Q: The target is an archaeal ArsR family transcriptional regulator.

Target sequence: MKKLTVPVLDEKDKEFVETLVNVGLKRNVAKTLVYLANVDETISRDIELGADLRQPEVSIVMRELRDQGWVEEREIKKEGKGRPLKCYKLATSITDIISMLEERKKEEAAVHLENIQKLRNLSDKLK

Starting minibinder sequence: SEEEEAEVAERLREARERAGRMRRLLTRIFRNQRRNLRARGGSERQARNARRIYQNQMRETLQSLQAALVRIRARQ

The predicted pose of the binder on its target:
């Protein structure tokens, strides 16, 4: 008998997703991160269901998350002759991801303010 | 002017502080990932990948800092 327990994103999880999108993350990445934060370890099929994504979207998101170092992948040997099952979990806590996003946003804001000041200086030279 | 020098100095300090916080964060993340991989019997490939990502992110952080320092100094 196979037990399938895939957490459903509740209203607080959905608010978390929208907030991540508002700070600049792609929606599919945000949905997957919040799902991964609600589980210890998962497989691609459960990500499809829990994050409401299709398989090609999961593949794209998981590559992006691996490239950031935000997820780790391991293989679980299954009895039989098929290929091993791949399992995923967060390699970086949600708190640390938020801290990385914060520092990136501070850098963006500093650049924007520098450009605003440069515009003020340039405008002083207009006739 | 003395006001412009003080503003440049403050922006340089802020840029260094942001880079410093990111570097400490990246180091903490890598240290934790290394610890977790050792606890799980992680593969040599997983360990190399974690280190490569850490090194790339550290390089990007230092490059962003250098670019910021150049921009801030050039405003004079």
């Amino acid at each position: 008998m196979k037990k399938l327990t895939v957490p459903v994103l509740d209203e607080k999880d959905k608010e978390f997703v929208e907030t991540l999108v508002n700070v600049g993350l792609k929606r599919n990445v945000a949905k997957t991160l919040v799902y991964l934060a609600n589980v210890d370890e998962t497989i691609s099929r459960d990500i499809e269901l829990g994050a409401d994504l299709r398989q090609p979207e999961v593949s794209i998101v998981m590559r992006e998350l691996r490239d950031q170092g935000w997820v780790e992948e391991r293989e679980i040997k299954k009895e039989g002759k098929g290929r091993p099952l791949k399992c995923y979990k967060l390699a970086t806590s949600i708190t640390d991801i938020i801290s990385m996003l914060e520092e990136r946003k501070k850098e963006e804001a500093a650049v924007h303010l520098e450009n605003i000041q440069k515009l003020r200086n340039l405008s002083d030279k207009l006739k | 002017s003395e006001e412009e020098e003080a503003e440049v100095a403050e922006r340089l300090r802020e840029a260094r502080e942001r880079a410093g916080r990111m570097r400490r964060l990246l180091t903490r993340i890598f240290r934790n990932q290394r610890r977790n991989l050792r606890a799980r019997g992680g593969s040599e490939r997983q360990a190399r990948n974690a280190r490569r990502i850490y090194q790339n992110q550290m390089r990007e952080t230092l490059q962003s800092l250098q670019a910021a320092l150049v921009r801030i100094r050039a405003r004079q």

A: Every structure and every effect on binding described here comes from computation, not from measurement.

Q: What does R11Y, in the binder's first helix, do?

A: The modelled interface deteriorates sharply, and the binder can no longer be placed reliably on the target. The mutation trades a flexible, positive side chain for an aromatic ring, but the arginine has no steady target partner here, so the contacts don't explain the loss. The starting design stays the parent, the best so far and the one that receives the next mutation.

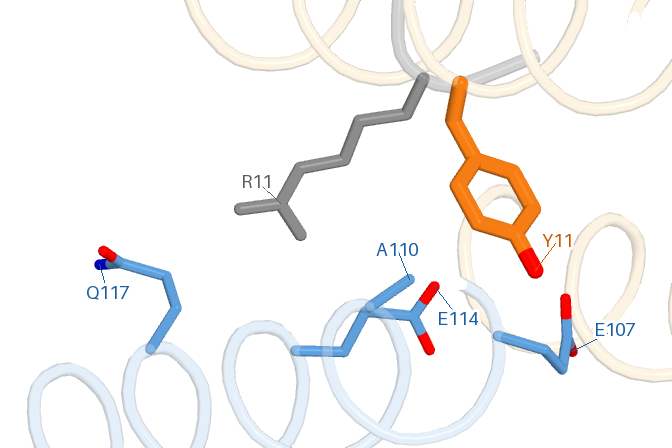
R11Y is laid onto the parent's pose, with the old side chain gray, the new one orange, and target residues E107, A110, E114 and Q117 blue. Each close-up shows one of several predicted models, with close polar atoms joined by dashes; only those that persist from model to model count as bonds in the text.

Q: And N56R, in the second helix?

A: It is predicted to be helpful, and this design becomes the parent. The asparagine makes no lasting contact, whereas arginine hydrogen bonds to the backbone of target D67. Its greater length probably brings a donor within reach of that backbone.

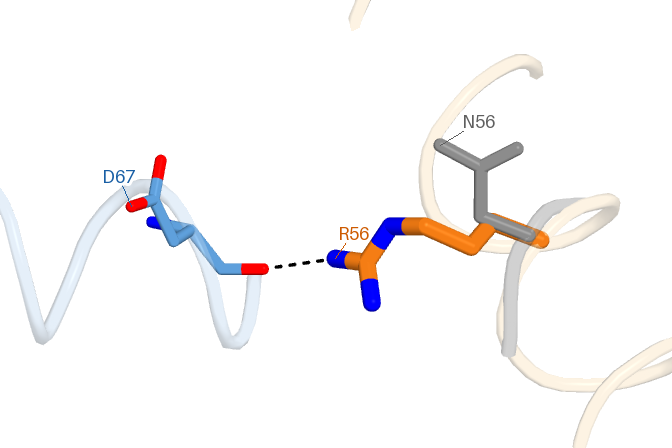
N56R is shown with target D67.

Q: What about Q33K+N49E+R75L?

A: The modelled interface improves, and all three are carried forward. Binder Q33 hydrogen bonds to target T92 and the backbones of G69 and A91; lysine instead rests against G69 and A91. The new E49 brushes target R66. Binder R75 only grazes target N121, while leucine lies against E114, Q117 and K118 and hydrogen bonds to N121 through its own backbone. Elsewhere, binder N36 engages target E72, while binder I29 and I53 lose contact with target D96 and G69, respectively. No single mutation can be given the credit.

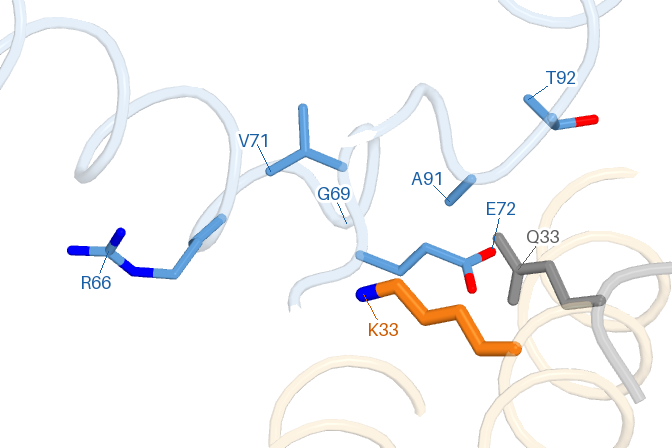
Q33K is shown with target R66, G69, E72, A91 and T92.

Q: How does E7L, early in the first helix, fare?

A: This design is expected to be a weaker binder, so the parent stands. The glutamate has no steady partner, and leucine only skims target Q117. It may leave a hydrophobic group mostly exposed, though the contacts offer no clear cause.

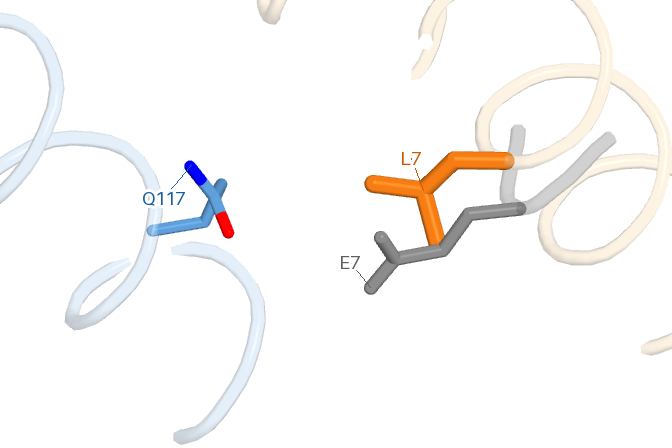
E7L is shown with target Q117.

Q: What happens with L26I+R28E+E49L?

A: Together they are predicted to destabilize the complex severely, leaving no dependable binding arrangement, and none is kept. In the parent, R28 forms a salt bridge with target D96, while binder L26 and E49 lightly touch target M100 and R66, respectively. Facing D96 with another acid is a plausible problem, but the other mutations may contribute.

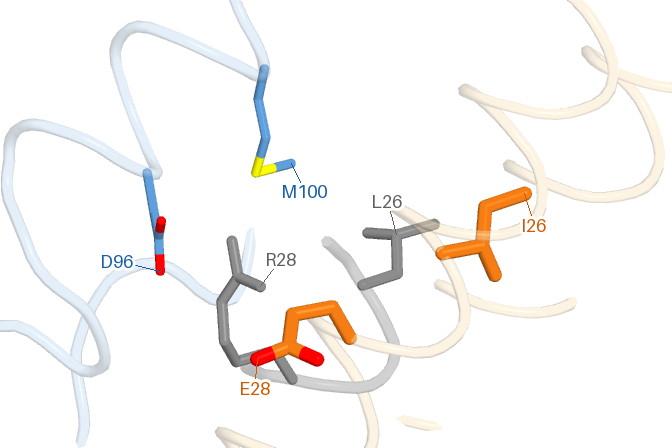
R28E and L26I are laid onto the parent's pose beside target D96 and M100.

Q: And R21W+R28H+L75E?

A: The set is predicted to be very harmful and is dropped, with the binder's placement now uncertain. In the parent, R21 and R28 form salt bridges with target E103 and D96, and binder L75 sits against target E114, Q117 and K118. Tryptophan and a mostly neutral histidine are unlikely to replace those charge pairs, and glutamate could repel E114. These effects can't be separated.

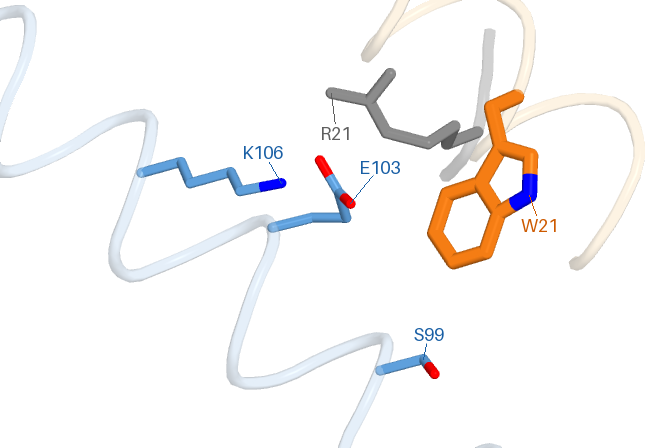
R21W is laid onto the parent's pose near target S99, E103 and K106.

Q: What does R56N, restoring the asparagine, do?

A: The modelled interface deteriorates greatly, so arginine stays. The hydrogen bond to the backbone of target D67 disappears. Binder K33 also loses its packing against target G69 and A91, and binder L75 parts from target E114, which suggests that the arginine helps seat the binder well beyond its own contact.

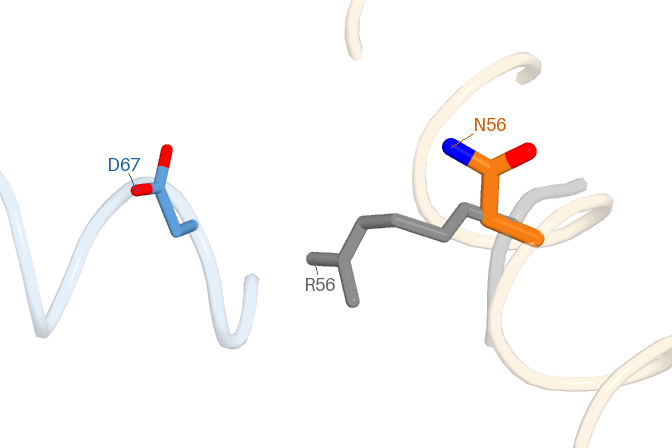
R56N is shown with target D67.

Q: How about K33V+Q57N+A68H, spanning both helices?

A: A weaker binder is expected, and the parent is retained. Valine keeps the contact with target A91 but trades G69 for E72. The shorter amide at binder position 57 bonds to the backbone of target D67 instead of Q68. Where alanine just reaches target E107, histidine hydrogen bonds to E107 and E114 and touches V111. Binder L26 and Q46 also gain packing, but binder R71 loses its salt bridge to target E107. Histidine may compete for that acid, though the blame can't be assigned.

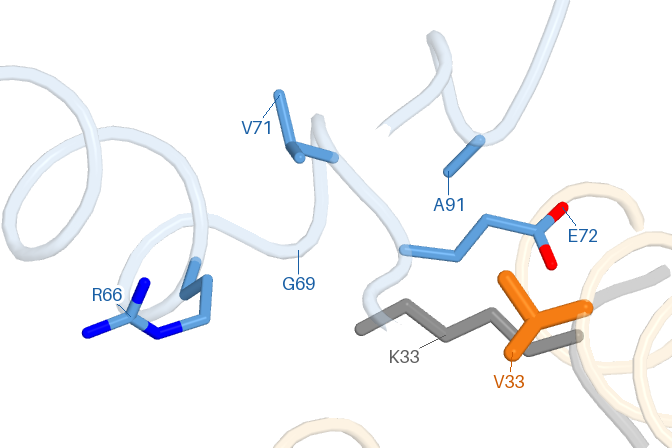
K33V is shown with target G69, E72 and A91.

Q: What comes of N36R, in the first helix?

A: It is predicted to destabilize the complex strongly and is not kept. The parent's asparagine lies against target E72 and hydrogen bonds to it. Arginine might seem a natural partner for that acid, yet no trustworthy pose emerges. Perhaps it is too long for the site, or adds positive charge too near binder R40 and target K89.

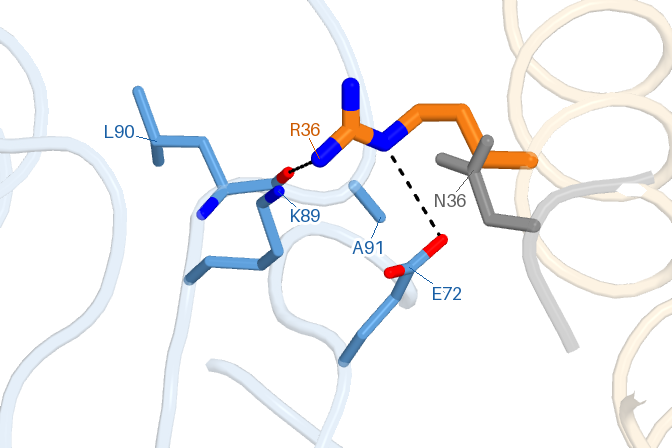
N36R is shown with target E72, K89, L90 and A91.

Q: And Q57M, in the second helix?

A: This is expected to be a much weaker binder, so glutamine remains. Methionine still touches target Q68, but its side chain cannot donate the hydrogen bond that glutamine makes to the backbone there. Binder K33 and N36 lose packing too. Similar size apparently cannot substitute for the polar group.

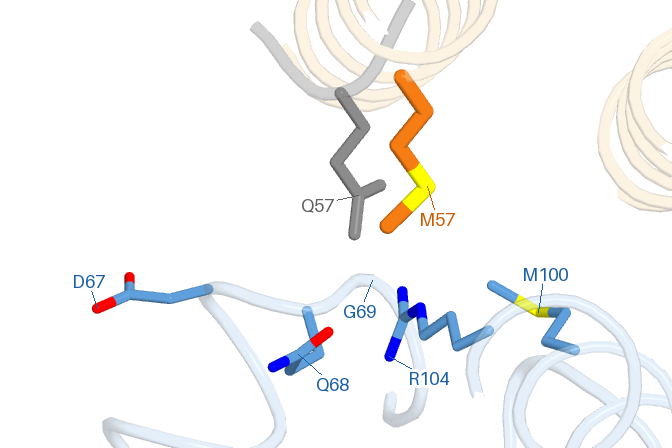
Q57M is shown with target D67, Q68, G69, M100 and R104.

Q: What about L25E, midway along the first helix?

A: The mutation is predicted to be highly harmful, and the parent stands. Leucine nestles against target D96, S99 and M100, whereas the glutamate design finds no settled position. The likely cost is lost hydrophobic packing, plus a negative charge beside D96.

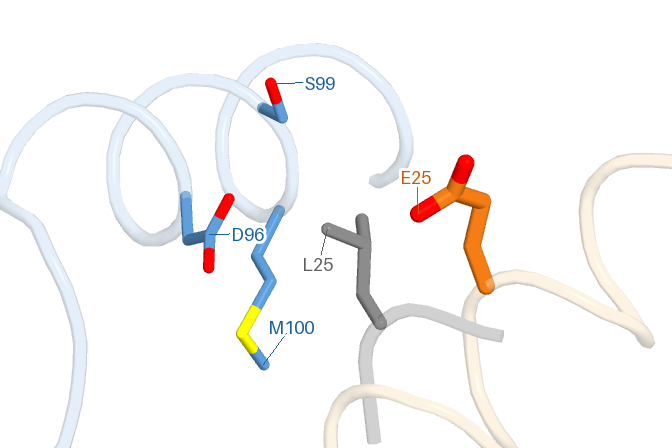
L25E is laid onto the parent's pose with target D96, S99 and M100.

Q: How does N32V, two turns further on, fare?

A: The modelled interface deteriorates markedly, so it is set aside. Asparagine only brushes target A91 and T92, while valine presses against G69 and A91, and the binder shifts. Binder R18 loses its salt bridge with target E107 and its packing against K106, while sitting near that lysine's like charge. Closer contact locally seems to come at the expense of the fit elsewhere.

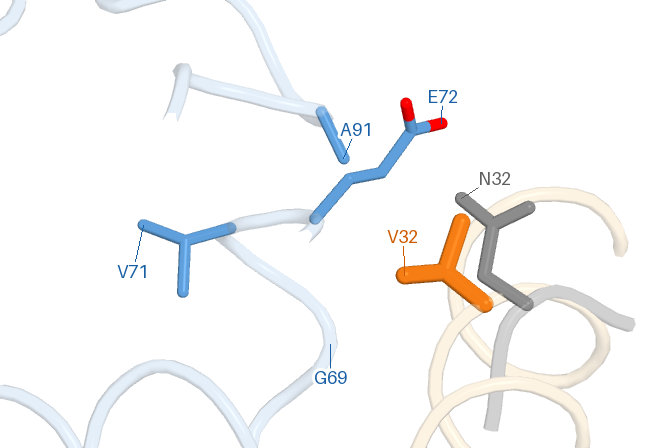
N32V is shown with target G69, V71, E72 and A91, with the parent laid onto the new pose.

Q: What does E4L, near the binder's N terminus, do?

A: It is predicted to stabilize the complex, and this design becomes the parent. Glutamate has no regular partner, but leucine lies against target Q117, plausibly extending the packed surface. Binder M22, I29 and I53 gain contacts with target E103, D96 and G69, respectively. In exchange, binder N36 lets go of target E72, and binder K33 loses its packing against target G69.

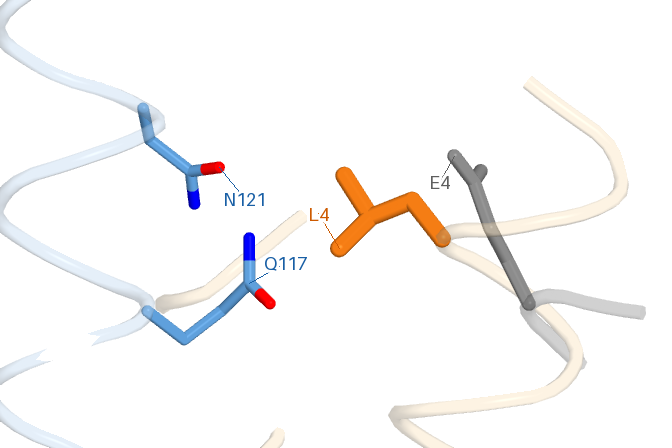
E4L is shown with target Q117 and N121.

Q: And R11V+L25W+R40Y, all in the first helix?

A: A far weaker binder is expected, with no reliable placement, and none of these is kept. In this parent, R11 rests on target L113, binder L25 meets target D96, S99 and M100, and binder R40 forms a salt bridge with target E72 while lying against K89. Valine shortens the reach, tryptophan adds bulk and tyrosine removes a charge; any of these could matter.

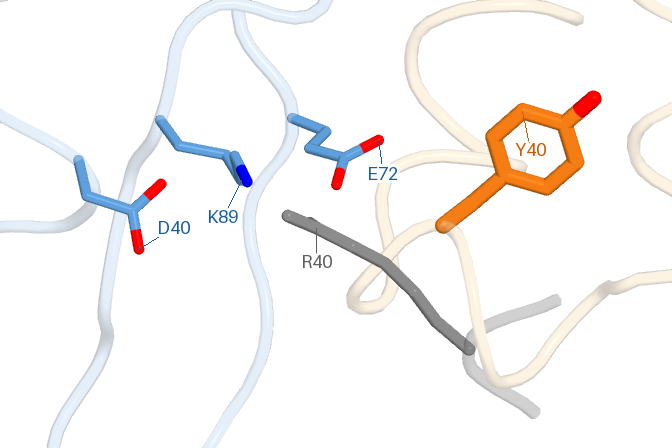
R40Y is laid onto the parent's pose near target D40, E72 and K89.

Q: What about L75P, near the C terminus?

A: It is predicted to be harmful, so leucine stays. Proline keeps neither the packing against target Q117 and K118 nor the backbone hydrogen bond to N121, and binder I72 loses touch with target E114. Lacking a backbone NH, proline probably distorts the end of the helix.

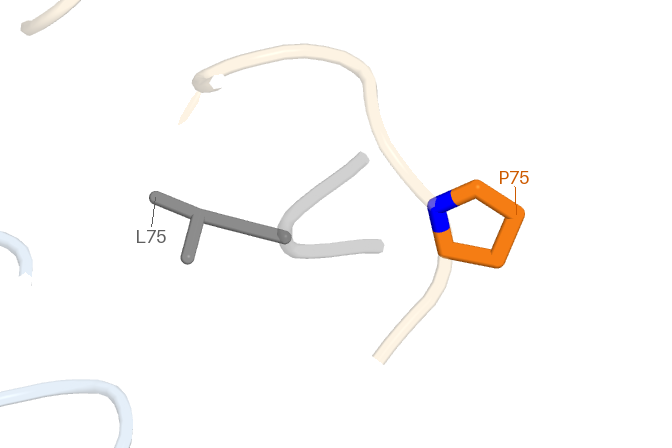
L75P is shown with the parent laid onto the new pose and no target residue near enough to draw.

Q: What happens with I53M, in the second helix?

A: The modelled interface deteriorates badly, and the parent is unchanged. Isoleucine sits against target G69, whereas methionine finds no steady contact. The binder shifts, and its Q46 loses a hydrogen bond to the backbone of target E73. A compact, branched side chain may fit better against the backbone that glycine leaves exposed.

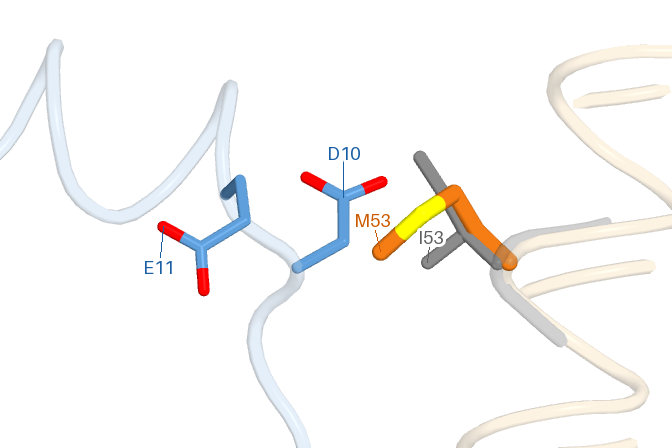
I53M is shown with target D10 and E11, with the parent laid onto the new pose.

Q: And L25F?

A: It is predicted to destabilize the complex greatly and is not adopted. Leucine's fit against target D96, S99 and M100 gives way to an uncertain pose. Since phenylalanine is also hydrophobic, this site probably selects for size and shape too, consistent with the glutamate and tryptophan designs.

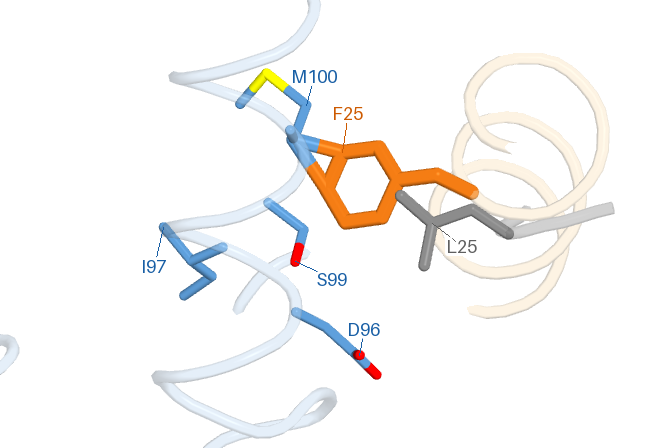
L25F is shown with target D96, I97, S99 and M100.

Q: Which design ranks best overall?

A: The one carrying E4L+Q33K+N49E+N56R+R75L. It is expected to be a much stronger binder than the start, and its interface is modelled with confidence.

Its sequence is: SEELEAEVAERLREARERAGRMRRLLTRIFRNKRRNLRARGGSERQAREARRIYQRQMRETLQSLQAALVRIRALQ

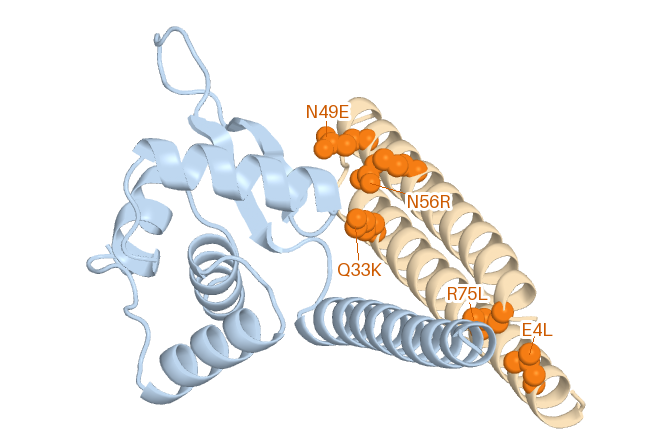
The whole complex is shown with the target pale blue, the binder pale orange and the side chains that differ from the start as orange spheres.

Q: What does this target want from a binder?

A: The predictions favor aliphatic side chains of the right shape: binder L25 and I29 against the target surface around D96 and M100, binder I53 against target G69, and leucines at binder positions 4 and 75 near target Q117. They also favor hydrogen bond donors facing the target's backbone, especially binder R56 and Q57 at target D67 and Q68, joined by binder K33 and Q46 at target G69 and E73.

Around these, binder arginines 18, 21, 28 and 40 pair with target E107, E103, D96 and E72, respectively. Binder R71 bridges target E107 and E114, and binder E49 pairs with target R66, although no design isolates any of these salt bridges.

In the binder, the predictions disfavor an acid or aromatic ring at position 25, methionine at 53 or 57, tyrosine at 11, arginine at 36 and proline at 75. They also disfavor leucine at 7 and valine at 32, so added hydrophobic surface seems useful only where it reaches the target without displacing the rest of the interface.